An arginine on an exposed strand is the most distinctive residue of this site, on a bacterial DUF4878 domain-containing protein. The binder is a nanobody, and residues are numbered sequentially along each chain, not by an antibody scheme.

Target sequence: MRIDQRALIIIAITLMPFGCSSKKEIKESPAKPVAREFLQAVSQSDIDAAWNMVNPAQKKMLTIERFKAACKRLLKKVNLDQPTVQIKACTDKDGRAIAHAALVKGSKRFRIDIELWYQNENWVVHLGRDFF

Starting nanobody: QVKLQQSGGGLVQPGGSLRLSCAASESSSGAQKRGWYRQAPGNQRELVATISKGGSTNYADSVKGRFTISRDNAKNTVYLQMNNLEPGDTAVYYCNLEIRISRYQADEYWGQGTQVTVSS

The two are predicted to dock like this:
């Protein structure tokens, strides 16, 4: 009789790591890596990569050239050479998220909140007035 | 742009006093908040005290009544007077300057830190 295979199936099911994502606490939004990638692209002046992450609905009124100009103004405000991107927190509710980010170099920080929307099964960056 | 120069700190016995200073290299016309934070080994940086440009103060519960934040706007300097120090106050102390740009954007500057050690 092959009882061991039935026990192996049960053991394998019970040994699956249900706790790998059950760390105490705050559930990190899937929007977080999108916010990080967006700010990394902007900080590196990779305008095409950053533009591709922008909410398509905003592109009806926003051109890539206006977007590029806004990125340049932001980077001038930031005034950091090759900063690193940090996301301190990013939570979502009802298809909207806020990423609390910073661009960091040494003892200087530029704090910036990035809004993201869930659109067409993807998280996209929603540009607010402060970006402009 | 703005550089923060910290001074003060050191070794002191329990019950002693220290005064920390943090001078900013320039003033700003924007909304401006100054603060002191501290970080003990193995801990995250925590708020100690803040002071607005208008003089409104806020303190962590652990330091209320013992610490006083003040500012001298003419010298672009913020102070932390620390009285009745306890071993639990041992940390690296950082000054901070925040310039609010908008609802979602702020420029933020930090001093390099000053060690405060409270030990018998």
């Amino acid at each position: 009789m092959r009882i061991d295979q039935r026990a192996l199936i049960i053991i394998a099911i019970t040994l699956m790591p249900f706790g790998c994502s059950s760390k105490k606490e705050i559930k990190e939004s899937p929007a977080k890596p999108v916010a990080r990638e967006f700010l990394q692209a902007v900080s590196q002046s990779d305008i095409d990569a950053a533009w591709n992450m922008v909410n398509p609905a905003q592109k009806k009124m926003l051109t890539i050239e206006r977007f590029k100009a806004a990125c340049k103004r932001l980077l001038k405000k930031v005034n950091l050479d090759q900063p690193t991107v940090q996301i301190k927190a990013c939570t979502d509710k009802d298809g909207r998220a806020i990423a609390h980010a910073a661009l960091v170099k040494g003892s200087k920080r530029f704090r910036i909140d990035i809004e993201l929307w869930y659109q067409n099964e993807n998280w996209v960056v929603h540009l607010g007035r402060d970006f402009f | 742009q703005v550089k923060l120069q910290q001074s003060g700190g050191g070794l002191v016995q329990p019950g002693g006093s220290l005064r920390l200073s943090c001078a900013a290299s320039e003033s700003s016309s924007g909304a401006q908040k100054r603060g002191w934070y501290r970080q003990a080994p193995g801990n995250q940086r925590e708020l100690v005290a803040t002071i607005s440009k208008g003089g409104s103060t806020n303190y962590a519960d652990s330091v209320k009544g013992r610490f006083t934040i003040s500012r001298d706007n003419a010298k672009n300097t913020v102070y932390l007077q620390m009285n009745n120090l306890e071993p639990g106050d041992t940390a690296v102390y950082y000054c901070n300057l925040e310039i609010r740009i908008s609802r979602y954007q702020a420029d933020e500057y930090w001093g390099q830190g000053t060690q405060v050690t409270v030990s018998s």

All structures here are models, and every effect on binding is calculated rather than measured.

In the starting model, CDR3 runs alongside the target strand that carries this arginine, Arg111, making backbone hydrogen bonds from Ser107 to Asp113 with help from the nanobody's framework residue Trp110. The loop also reaches the target's helical residues Lys77 and Asp130. Each mutant is made from, and compared with, the best design so far, called the incumbent.

## Methionine at 106

A106M is predicted to be severely damaging. Ala106 of CDR3 makes a backbone hydrogen bond with the target's Arg111, whereas the methionine mutant cannot be placed on the target with confidence. Methionine has the same backbone groups, so the longer side chain presumably disturbs the pairing indirectly.

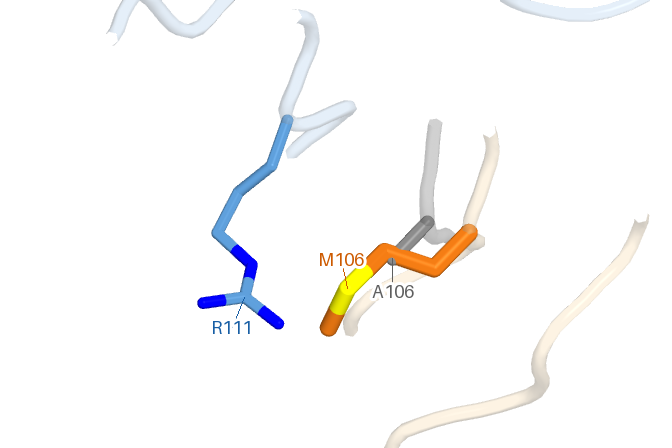
A106M overlaid on the incumbent's pose beside Arg111, with the old side chain gray, the new one orange and target residues blue. The close-ups each come from a single predicted structure, whose polar contacts are dashed; the text counts only contacts that most of the models share.

## Methionine at 100

The prediction for R100M is also one of heavy damage. Arg100 of CDR3 lies close to the target's Arg111, and removing one of these like charges might seem helpful. Yet no reliable pose remains. The contacts do not explain this, although Arg100 may help to shape the loop.

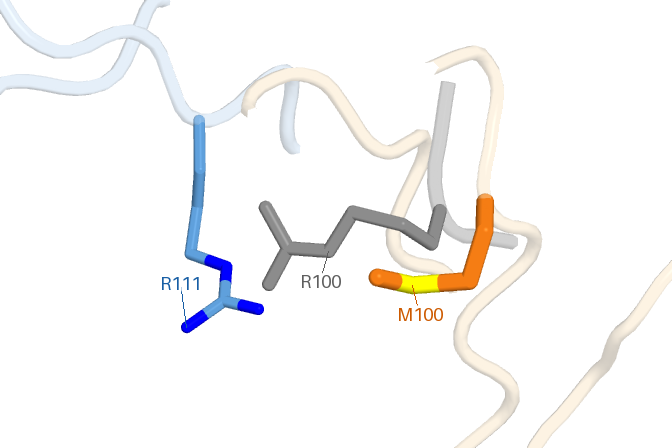
R100M overlaid on the incumbent's pose, with the target's Arg111.

## Phenylalanine at 104

Y104F, which removes only a hydroxyl, is predicted to be highly damaging. Tyr104 of CDR3 packs against the target's Asp113 and Asp130 and hydrogen-bonds to both through its backbone. With phenylalanine, the binding mode becomes uncertain. A wholly nonpolar ring may be a poor neighbour for these carboxylates.

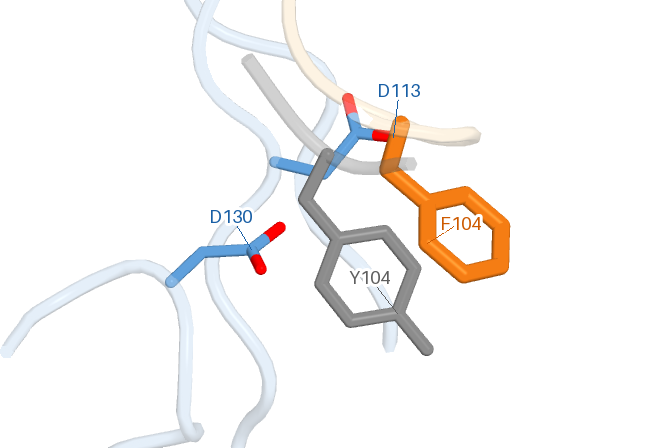
Y104F superimposed on the incumbent's pose, with the target's Asp113 and Asp130.

## Proline at 107

Severe damage is predicted for D107P. Asp107 of CDR3 only grazes the target's Arg109 and Phe110, but it lies between binder residues that pair with the target's backbone. The mutant has no dependable pose, plausibly because proline restricts the backbone and lacks an amide hydrogen, both drawbacks within a strand.

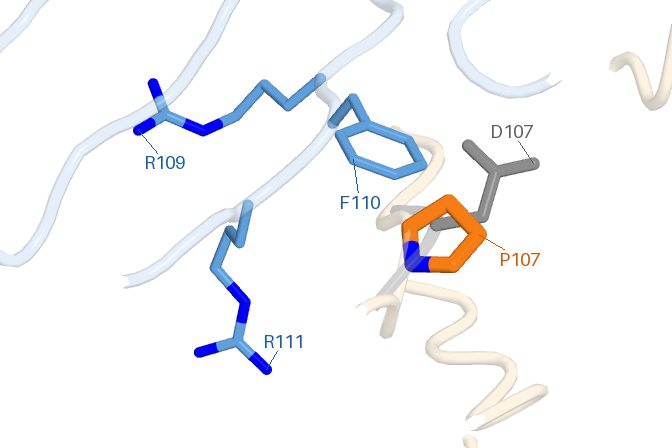
D107P overlaid on the incumbent's pose, with the target's Arg109, Phe110 and Arg111.

## Phenylalanine at 109

Y109F is predicted to be strongly damaging. Tyr109, at the end of CDR3, rests against the target's Lys108. Phenylalanine could in principle pack in the same way, yet the model no longer settles on a complex. No hydrogen bond from the lost hydroxyl to the target accounts for the difference.

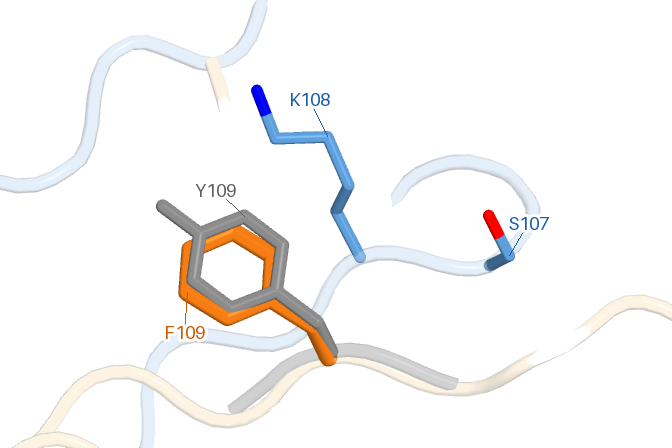
Y109F placed on the incumbent's pose, with the target's Ser107 and Lys108.

## Tyrosine at 108

For E108Y, the predicted effect is severely damaging. Glu108 of CDR3 pairs with the backbone of the target's Arg109, and both packs against and forms salt bridges with Arg109 and Arg111. Tyrosine leaves no credible pose. The likely cause is the loss of a negative charge well placed between these arginines.

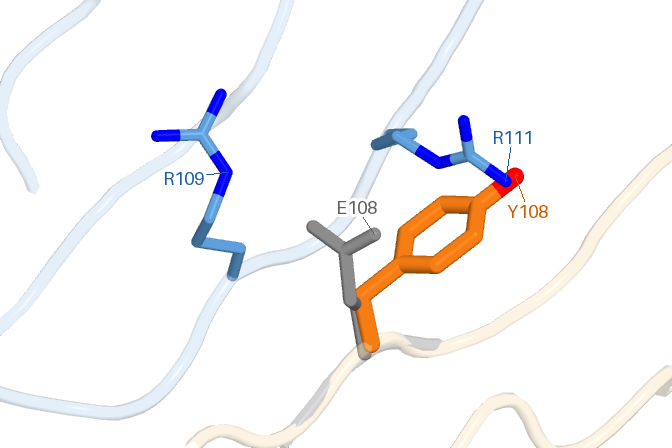
E108Y overlaid on the incumbent's pose, with the target's Arg109 and Arg111.

## Leucine at 106

A106L is predicted to be very damaging. As with methionine, the pose in which the binder's Ala106 bonds to the backbone of the target's Arg111 gives way to an uncertain one. A branched aliphatic side chain appears to suit this position no better than a flexible, unbranched one.

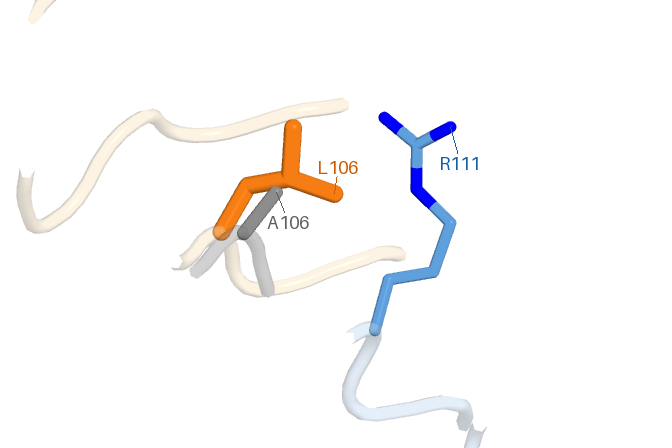
L106, from the mutation A106L, overlaid on the incumbent's pose beside the target's Arg111.

## Lysine at 104

Y104K is likewise predicted to do great damage. The binder's Tyr104 lies against the target's Asp113 and Asp130, so a positive charge looks complementary, but the mutant cannot be docked convincingly. Opposite charge is evidently not enough, perhaps because lysine's long chain places its amine poorly.

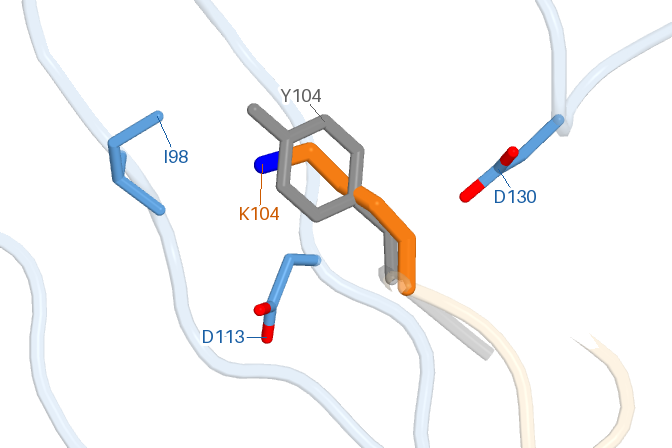
Y104K superimposed on the incumbent's pose, with target residues including Asp113 and Asp130.

## Alanine at 105

The calculation marks Q105A as severely damaging. Gln105 of CDR3 packs against the target's Phe110, Ile112 and Asp130, and hydrogen-bonds to Lys77 and the backbone of Asp130. Alanine is too short to span this space between strand and helices, which probably explains why no trustworthy pose is found. The starting design remains the incumbent.

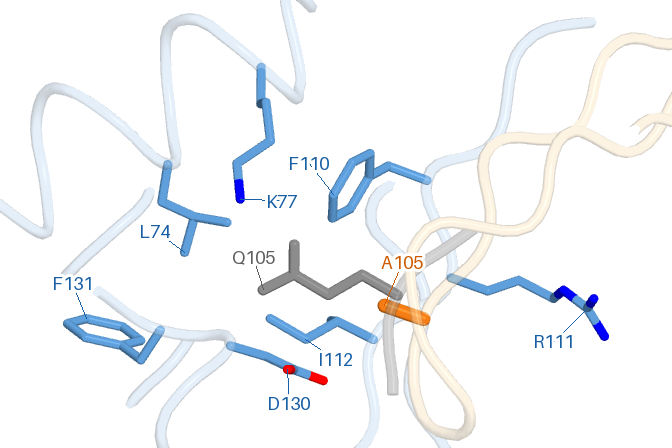
Q105A overlaid on the incumbent's pose, among target residues including Lys77, Phe110, Ile112 and Asp130.

## Serine at 104

Y104S is predicted to be advantageous and is carried forward. The binder's Ser104 keeps the backbone hydrogen bonds to the target's Asp113 and Asp130 and adds a side-chain hydrogen bond to Asp130. The tyrosine ring's packing is given up, and in this model the binder's Trp110 no longer rests on the target's Arg109.

A short side chain that presents a hydroxyl directly to a carboxylate seems to outweigh those losses. Tyrosine also has a hydroxyl, whereas phenylalanine and lysine do not.

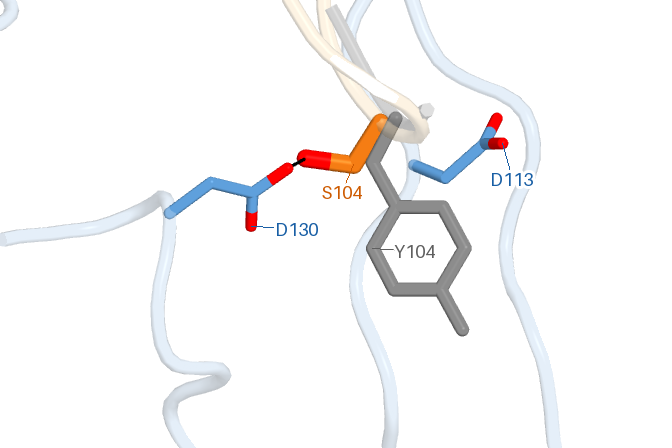
Y104S with the target's Asp113 and Asp130.

## Tryptophan at 109

Added to Y104S, Y109W is predicted to be advantageous, and this mutant becomes the incumbent. The binder's Trp109 packs against the target's Lys108 just as tyrosine did, so no new partner at this position explains the gain. The broader indole may cover the lysine better. Like tyrosine, and unlike phenylalanine, it is also an electron-rich ring with a polar group, which could favor lying against a cation.

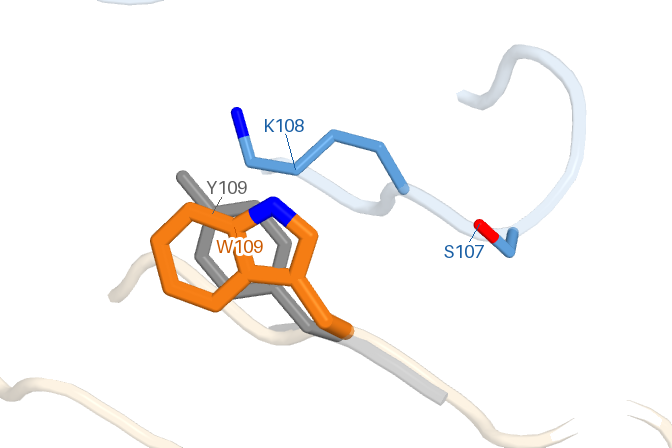
Y109W with the target's Ser107 and Lys108.

## Tryptophan at 106

A106W is predicted to be damaging, though the complex still holds a pose. The binder's Trp106 retains the backbone bond to the target's Arg111 and gains packing on Arg111 and Asp113. However, the salt bridges from the binder's Glu98 to Arg111 and from its Glu108 to Arg109 disappear, and its Arg100 is no longer near Arg111.

The ring appears to gain its contacts by unsettling the surrounding charges. Since the smaller methionine and leucine fared worse, albeit in the starting design, bulk alone does not account for this position. Alanine stays.

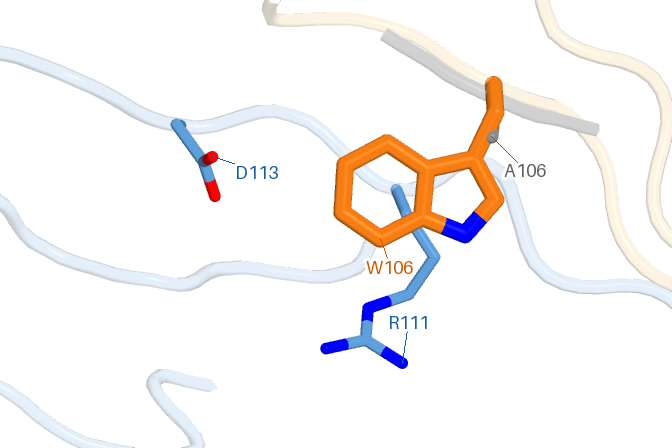
A106W with the target's Arg111 and Asp113.

## Valine at 104

S104V is predicted to be severely damaging. In the incumbent, the binder's Ser104 packs against the target's Asp130 and hydrogen-bonds to it, while pairing with the backbone of Asp113. Valine is compact but branched and nonpolar, and it yields no convincing complex. Small size alone therefore seems insufficient, which strengthens the case for the hydroxyl.

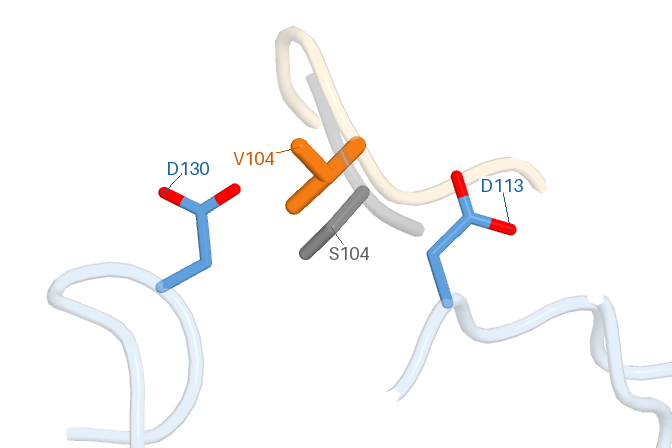
S104V overlaid on the incumbent's pose, with the target's Asp113 and Asp130.

## Serine at 54

G54S is predicted to be tolerated, with essentially no change, and is not retained. Position 54 lies in CDR2, and neither glycine nor serine makes a persistent contact with the target. This fits an interface built almost entirely by CDR3.

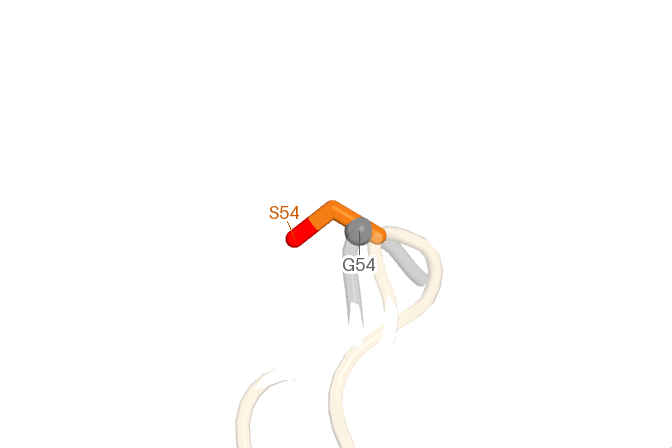
G54S, with no target residue near enough to be drawn.

## Asparagine at 106

Heavy damage is predicted for A106N. The binder's Ala106 pairs with the backbone of the target's Arg111, but with asparagine the pose is unresolved. A modest polar side chain thus does no better than the aliphatic ones, possibly because asparagine is less inclined to adopt a strand conformation.

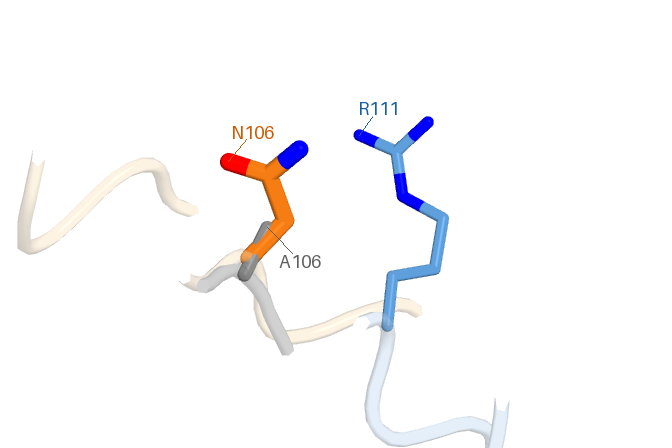
A106N placed on the incumbent's pose, beside the target's Arg111.

## Methionine at 105

Q105M is predicted to be tolerated, about level with the incumbent, which stays in place. The binder's Met105 gives up glutamine's hydrogen bonds to the target's Lys77 and Asp130 backbone. It keeps the packing on Phe110 and Ile112 and adds packing on Leu74 and Asp130, while the binder's Glu108 ceases to pack against Arg109.

Nonpolar contact seems to compensate for the lost hydrogen bonds. Taken with the alanine result, this suggests that filling the space matters more than polarity.

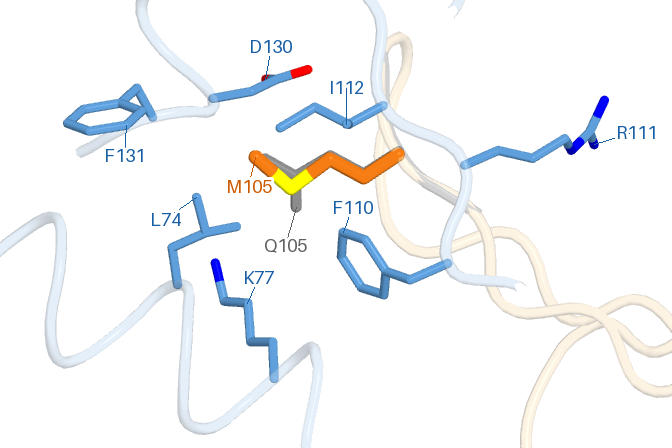
Q105M among target residues including Leu74, Lys77, Phe110, Ile112 and Asp130.

## What the predictions favor

The best design is Y104S+Y109W. It is predicted to bind far better than the starting nanobody, although its modelled interface is only moderately certain.

Final nanobody: QVKLQQSGGGLVQPGGSLRLSCAASESSSGAQKRGWYRQAPGNQRELVATISKGGSTNYADSVKGRFTISRDNAKNTVYLQMNNLEPGDTAVYYCNLEIRISRSQADEWWGQGTQVTVSS

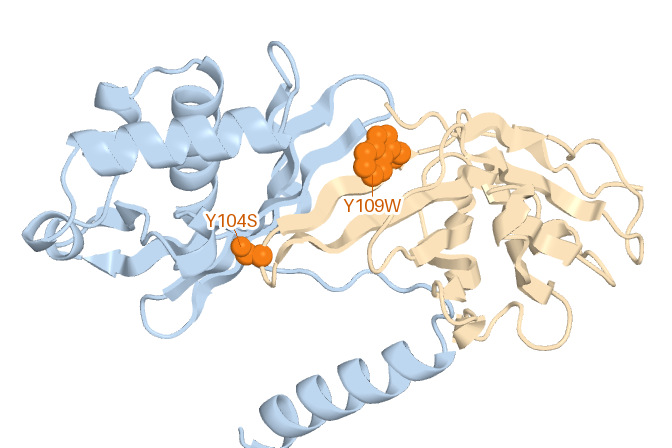
The final complex, with the target pale blue, the nanobody pale orange and the side chains of Y104S+Y109W as orange spheres.

The predictions favor an extended CDR3 that pairs with the target's backbone through binder positions 104, 106, 108 and 110. Acidic side chains complement the basic strand: in the final model, the binder's Glu108 bridges Arg109 and Arg111, its Glu98 meets Arg111, and its Asp107 meets Lys108.

Among the binder residues tried, position 104 does best with serine, whose hydroxyl reaches the target's Asp130. Position 105 needs a long side chain, glutamine or methionine, against the target's Phe110 and Ile112. Position 106 prefers alanine, and position 109 prefers tryptophan against the target's Lys108.

The changes to avoid in the binder are phenylalanine, valine or lysine at 104, truncation at 105, any of the larger residues tried at 106, proline at 107, tyrosine in place of Glu108, and phenylalanine at 109. Arg100 is also best kept, despite its like-charged neighbour on the target.